Changing a nanobody against a surface-adhesin protein E-like domain

The target is the surface-adhesin protein E-like domain-containing protein from Nitrosomonadaceae.

Target sequence: MYRIILMALLTGISSHSMAELVEIGSDKSITIYADPATIQRIGSKVIMSEMGDFKSTNATGGKSFLSMRKQQEYECKDKQMRTLRINLYSGNMGRGELVHTDHQSRNWEPVSPGSYGDFLWRTACKKP

Starting nanobody, numbered sequentially along the chain: EVQLVESGGGLVQAGGSLRLSCVASGITFLSKKMAWYRQPPGNERDWVATILGSNTYYADSVKGRFTVSRDNAKNTLYLQMNSLEPEDTATYYCWDKLRGIWGQGTLVTVSS

All structures and outcomes here are predicted by a model, and none has been measured in the laboratory.

Trial 1 takes the starting design as the baseline and makes the change Leu98Lys in the binder's CDR3 loop, where the leucine rests against the target's Ile30. The modelled interface deteriorates sharply, and no reliable binding arrangement emerges. A charged amine is probably a poor substitute for a branched hydrocarbon beside isoleucine.

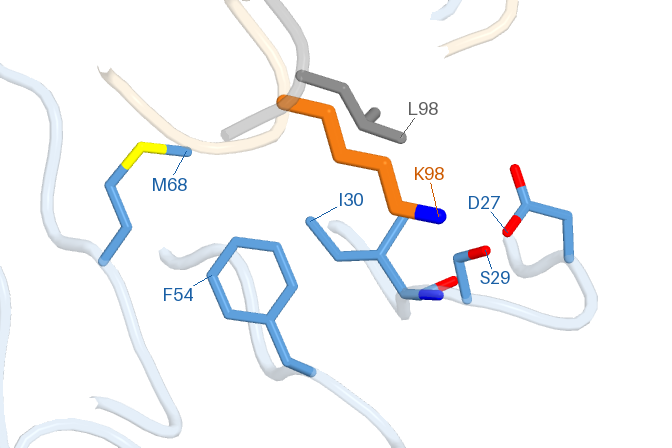
Leu98Lys overlaid on the baseline pose near target Asp27, Ser29 and Ile30, with the old side chain gray, the new one orange and target residues blue. Throughout, dashed lines are the polar contacts of just the one model drawn; the text counts only contacts that most of the models share.

Trial 2 combines Lys33Tyr in CDR1 with Trp95Val and Lys97Tyr in CDR3. The binder's Lys33 only grazes target Ser115, Trp95 lies against target Arg106, and Lys97 makes a salt bridge with target Glu109 and a backbone hydrogen bond to target Lys70. By the model, the variant is far less likely to bind, and its position is uncertain. Losing a charge pair and a broad aromatic surface could both be costly, but their effects cannot be separated.

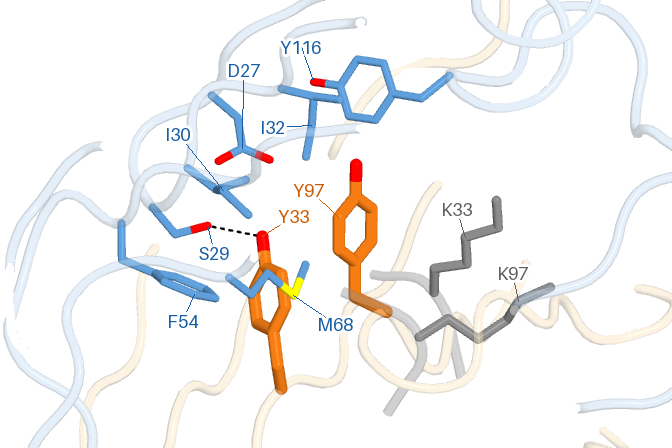
Lys97Tyr and Lys33Tyr, with target Ile30, Phe54, Met68 and Tyr116.

Trial 3 pairs Lys97Met with Leu98Asn, replacing the binder's partners for target Glu109 and Ile30. Predicted affinity falls steeply, with no dependable pose. Methionine keeps much of lysine's length without its charge, while asparagine is about leucine's size but polar, so the pair may supply suitable shapes with unsuitable chemistry.

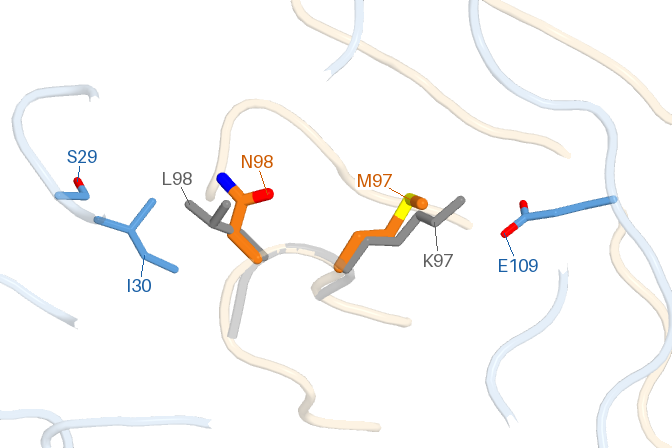
Leu98Asn and Lys97Met overlaid on the baseline pose, with target Ser29, Ile30 and Glu109.

Trial 4 makes Leu52Tyr in CDR2 and Ile101Arg in CDR3. The leucine touches target Ser115, and the isoleucine sits against target Phe65. The pair is predicted to destabilize the complex greatly, and the model cannot place the binder with confidence. A long, charged arginine may fit badly where a compact nonpolar group meets a ring, though this trial alone cannot assign the blame.

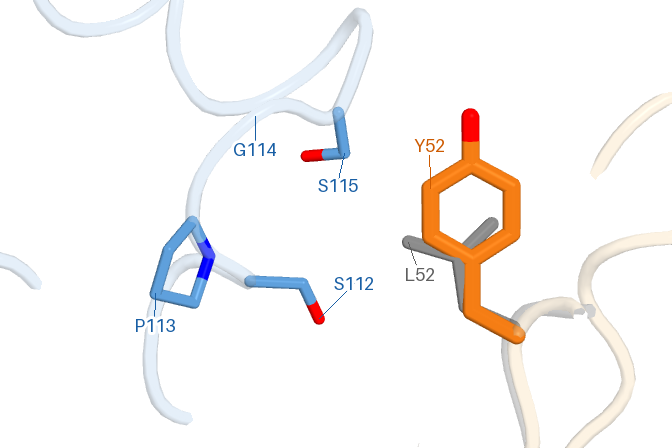
Leu52Tyr overlaid on the baseline pose, beside target Ser112 through Ser115.

In trial 5, Lys33Leu replaces the binder's light contact with target Ser115, and Ile101Trp replaces its contact with target Phe65. The modelled interaction gets much weaker, leaving no trustworthy structure to inspect. Tryptophan may be too bulky for its site, or leucine may be out of place near the target's serine-containing loop.

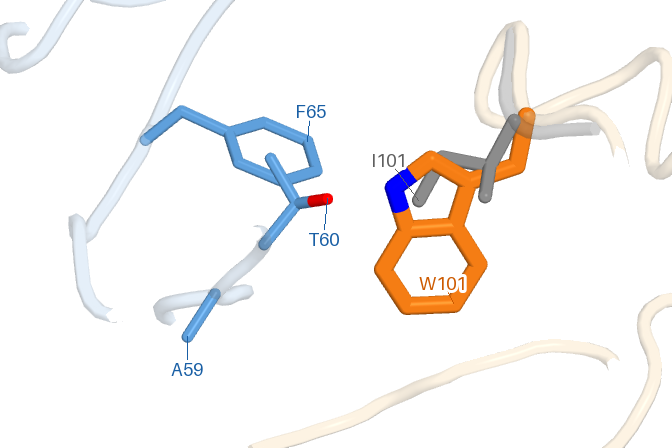
Ile101Trp overlaid on the baseline pose, with target Ala59, Thr60 and Phe65.

Trial 6 changes neighbors in CDR3, Arg99Val and Gly100Gln. The arginine forms a hydrogen bond with target Asn58, while the glycine just brushes target Met68 and Ile86. Predicted affinity drops a long way, and the binder finds no convincing placement. Valine cannot supply arginine's hydrogen bond, and glutamine brings a sizable polar group toward nonpolar residues, so either could contribute.

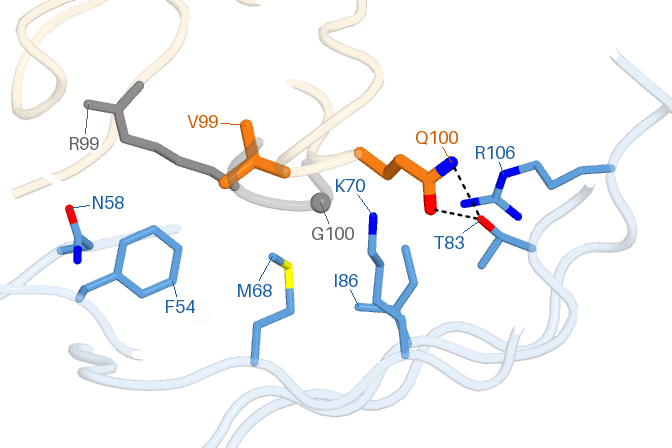
Gly100Gln and Arg99Val, with target Asn58, Met68 and Ile86.

Trial 7 makes Lys33Glu and Gly100Thr, at binder positions that have only marginal contact with target Ser115 and with target Met68 and Ile86, respectively. The modelled interface improves greatly. Glu33 now accepts a hydrogen bond from target Ser112, and Thr100 settles against Met68 and Ile86. The binder's Trp47 loses its hydrogen bond to target Glu109, and its Ile101 leaves target Phe65. Turning marginal contacts into firmer ones plausibly outweighs those losses, though neither change can be credited alone. Both are carried into the new baseline.

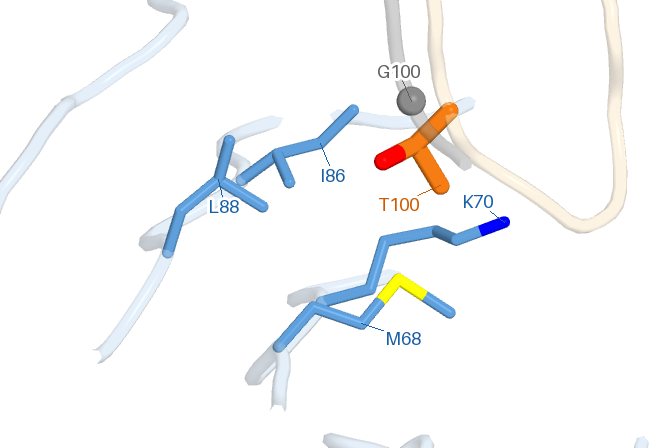
Gly100Thr, with target Met68, Lys70, Ile86 and Leu88.

Trial 8 combines Tyr57Arg in CDR2 with Leu98Lys. In this baseline, the tyrosine lies against target Pro113 and the leucine against target Tyr116. The variant is much less likely to bind, by the model, and has no well-defined pose. Both changes put a positive charge where an uncharged side chain meets a ring. Leu98Lys, already damaging by itself in the starting design, may be explanation enough.

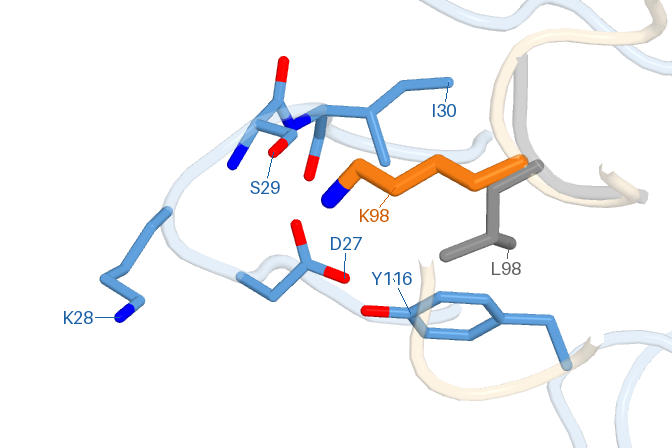
Leu98Lys overlaid on the baseline pose, with target Asp27, Ile30 and Tyr116.

Trial 9 makes Tyr57Ile, Arg99Tyr and Thr100Tyr. The binder's Tyr57 contacts target Pro113, Arg99 skims target Ser29, Phe54 and Asn58, and Thr100 contacts target Met68 and Ile86. The modelled interaction becomes far weaker, even though each new residue finds partners. Ile57 meets target Pro110 and Ser112. Tyr99 hydrogen-bonds to target Ser29, and Tyr100 reaches target Ile86, Leu88 and His100 and bonds to target Asp102. However, the binder's framework loses hydrogen bonds from Arg45 to target Gln104 and from Trp102 to target Asp102. The larger CDR3 rings may be gaining local contacts by disturbing the wider fit.

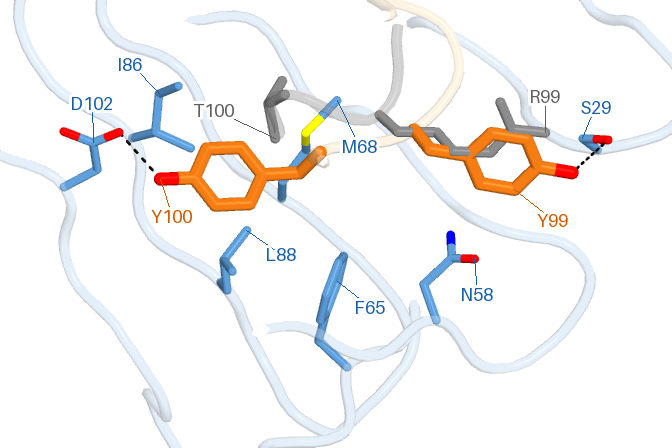
Thr100Tyr and Arg99Tyr, with target Ser29, Asn58, Ile86, Leu88 and Asp102.

Trial 10 applies Leu52Tyr alone, at the binder's contact with target Ser115. The change is predicted to stabilize the complex and joins the baseline. Tyrosine spreads over target Ser112, Gly114 and Ser115 and forms a hydrogen bond with the Gly114 backbone, while the binder's Lys97 gains contact with target Met81. A side chain with a hydroxyl group seems to suit this small-residue loop. The result points toward Ile101Arg as the problem in trial 4, although the baselines differ.

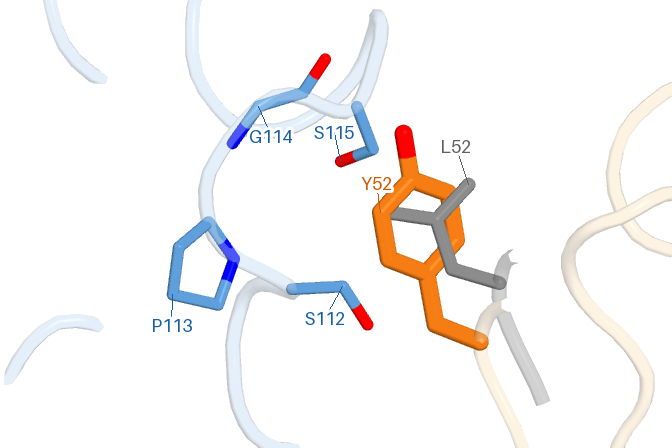
Leu52Tyr, with target Ser112, Pro113, Gly114 and Ser115.

Trial 11 makes Glu33Phe, replacing the binder residue that hydrogen-bonds to target Ser112. Predicted affinity falls sharply, and the model no longer settles on a pose. Phenylalanine has no polar group to accept that bond, and its rigid ring may also crowd the site.

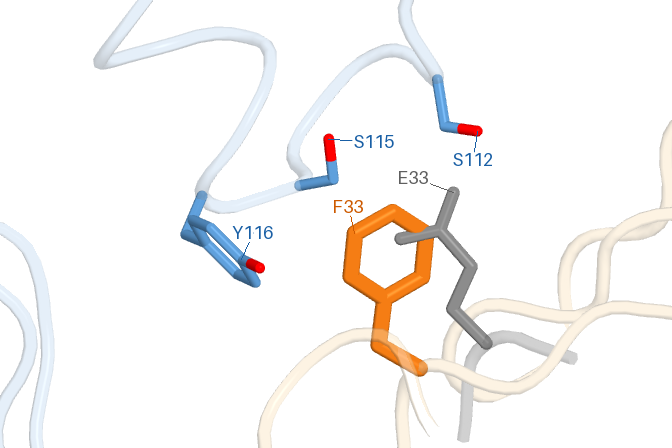
Glu33Phe, with target Ser112, Ser115 and Tyr116.

Trial 12 makes Lys97Tyr by itself. The binder's lysine runs alongside target Met81 and pairs with target Glu109. The modelled interface deteriorates severely, with no reliable arrangement of the chains. Lysine offers a flexible hydrocarbon stem for methionine and a positive tip for glutamate, and tyrosine probably cannot fill both roles.

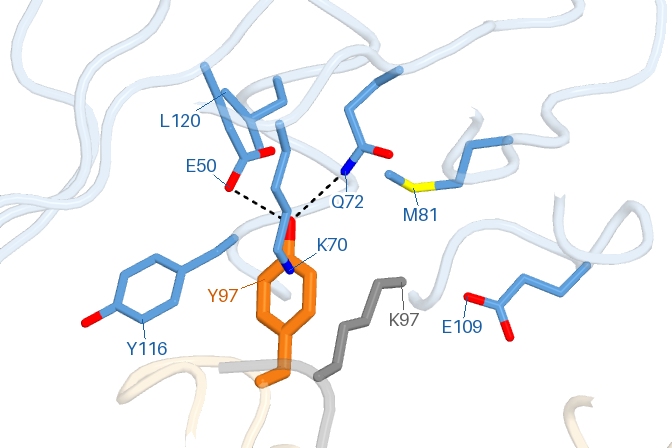
Lys97Tyr, with target Lys70, Met81, Glu109 and Tyr116.

Trial 13 combines Thr50Gln and Tyr52Thr in CDR2 with Thr100Gly. The binder's Thr50 grazes target Glu109 and Ser112, Tyr52 covers target Ser112, Gly114 and Ser115, and Thr100 contacts target Met68 and Ile86. The modelled interaction gets stronger, and all three changes enter the baseline. The new residues themselves do little: Gln50 remains at the edge of contact, Thr52 rests on Ser115, and Gly100 only brushes Ile86.

Elsewhere, the binder's Val2 gains a backbone hydrogen bond with target Ala59, and its Phe29 and Lys32 meet target Lys28 and Asp27, respectively. The binder's Glu33 gives up target Ser112 and now engages target Tyr116. Smaller residues at 52 and 100 may let the binder seat differently, but no single change can be credited. Since the gain from trial 7 survives the return of glycine, Glu33 looks like its more lasting part.

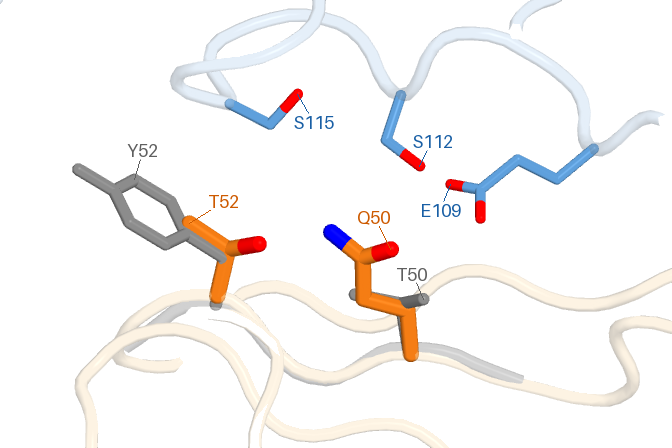
Tyr52Thr and Thr50Gln, with the previous binder overlaid on the new pose beside target Glu109, Ser112 and Ser115.

Trial 14 makes Tyr57Thr, Lys97Asn and Arg99Phe. The binder's Tyr57 lies along target Ser112 and Pro113 and bonds to the proline's backbone. Lys97 holds target Glu109 and Lys70, and Arg99 contacts target Phe54 and bonds to target Asn58. The changes are predicted to destabilize the complex severely, leaving its geometry uncertain. Threonine lacks tyrosine's reach, asparagine lacks lysine's charge, and phenylalanine cannot make arginine's hydrogen bond, so there are several possible causes.

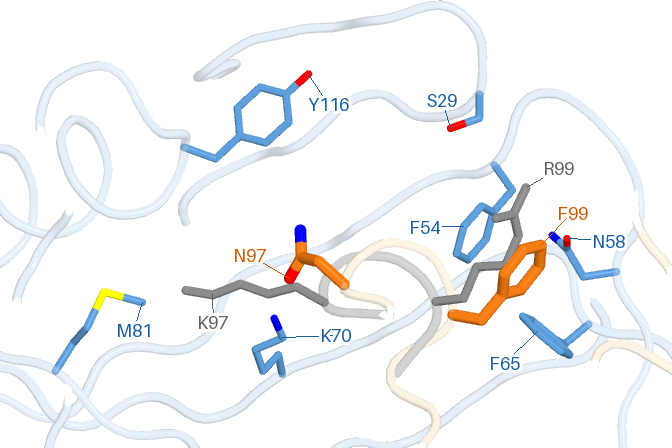
Arg99Phe and Lys97Asn overlaid on the baseline pose, with target Phe54, Asn58, Lys70 and Met81.

Trial 15 applies Leu98Lys to the current baseline, where the binder's leucine contacts both Ile30 and Tyr116 of the target. Predicted affinity falls substantially. Lys98 keeps the Ile30 contact and adds a salt bridge to target Asp27 and a hydrogen bond to target Ser29. Yet it leaves Tyr116, as does the binder's Lys32, and the binder's Glu33 loses its bond to that residue's backbone. Lys32 also parts from target Asp27. The new polar contacts apparently cannot repay the disruption around the tyrosine.

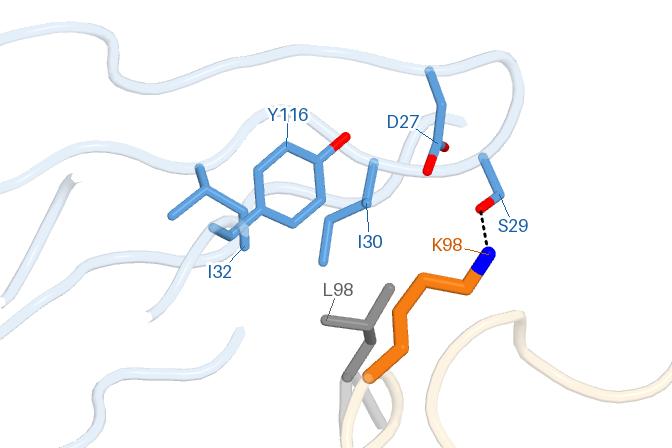
Leu98Lys, with target Asp27, Ser29, Ile30 and Tyr116.

Trial 16 makes Glu33Thr. The binder's glutamate lies against target Tyr116 and hydrogen-bonds to its backbone. By the model, the variant is much less likely to bind. Thr33 makes no consistent contact with the target, the binder's Lys32 loses target Asp27 and Tyr116, and its Thr52 loses target Ser115, although its Gln50 gains a bond to target Ser112. Polarity alone seems insufficient here, with glutamate's length, charge or both also needed.

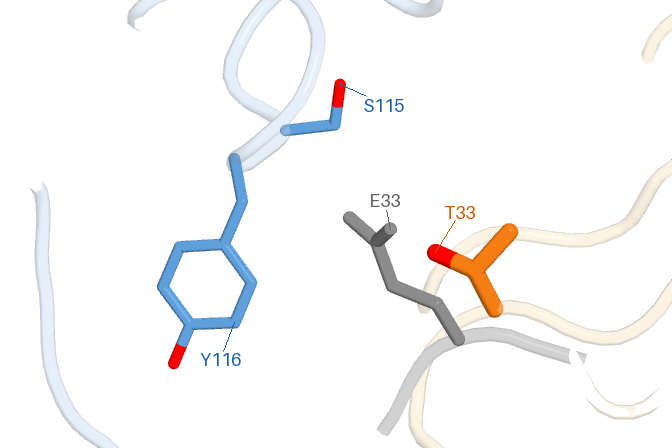
Glu33Thr, with target Ser115 and Tyr116.

The best design overall is the one from trial 13, which differs from the start by Lys33Glu, Thr50Gln and Leu52Thr. Its modelled interface is far better than the starting one and is predicted with confidence.

Final sequence: EVQLVESGGGLVQAGGSLRLSCVASGITFLSKEMAWYRQPPGNERDWVAQITGSNTYYADSVKGRFTVSRDNAKNTLYLQMNSLEPEDTATYYCWDKLRGIWGQGTLVTVSS

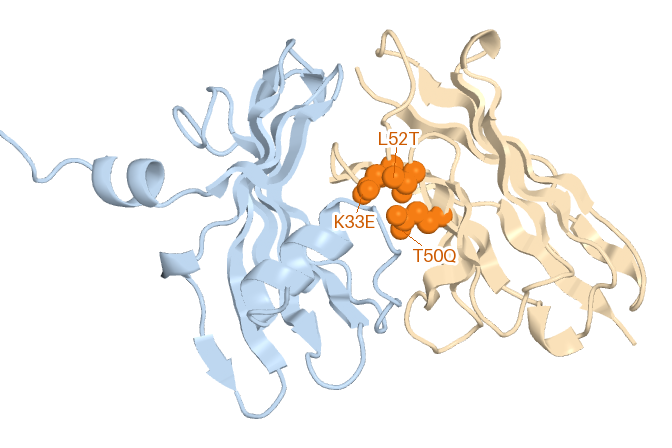
The final complex, with the target pale blue, the binder pale orange and side chains that differ from the start shown as orange spheres.

For this target, the predictions favor a binder with glutamate at 33 to reach the backbone of target Tyr116, lysine at 97 to pair with target Glu109, and nonpolar leucine at 98 against target Ile30 and Tyr116. Single changes support each of these choices. The binder's Tyr57 on target Pro113, Arg99 at target Phe54 and Asn58, and Trp95 on target Ile86 also look worth keeping, though they are only replaced in combinations. Binder position 52 does well with tyrosine or, alongside Gln50 and Gly100, with threonine, and position 100 does best when small.

The binder's framework carries much of the remaining interface. Glu1 and Val2 meet the target from Ala59 to Gly62, while Tyr37, Glu44 through Trp47, and Trp102 line the target from Gln104 to Pro110, largely through hydrogen bonds and aromatic packing. The predictions argue against phenylalanine or threonine at binder position 33, an uncharged residue at 97, lysine at 98 and, less certainly, bulky replacements at 99 to 101. A new hydrogen bond or salt bridge is favored only if the rest of the binder stays well seated.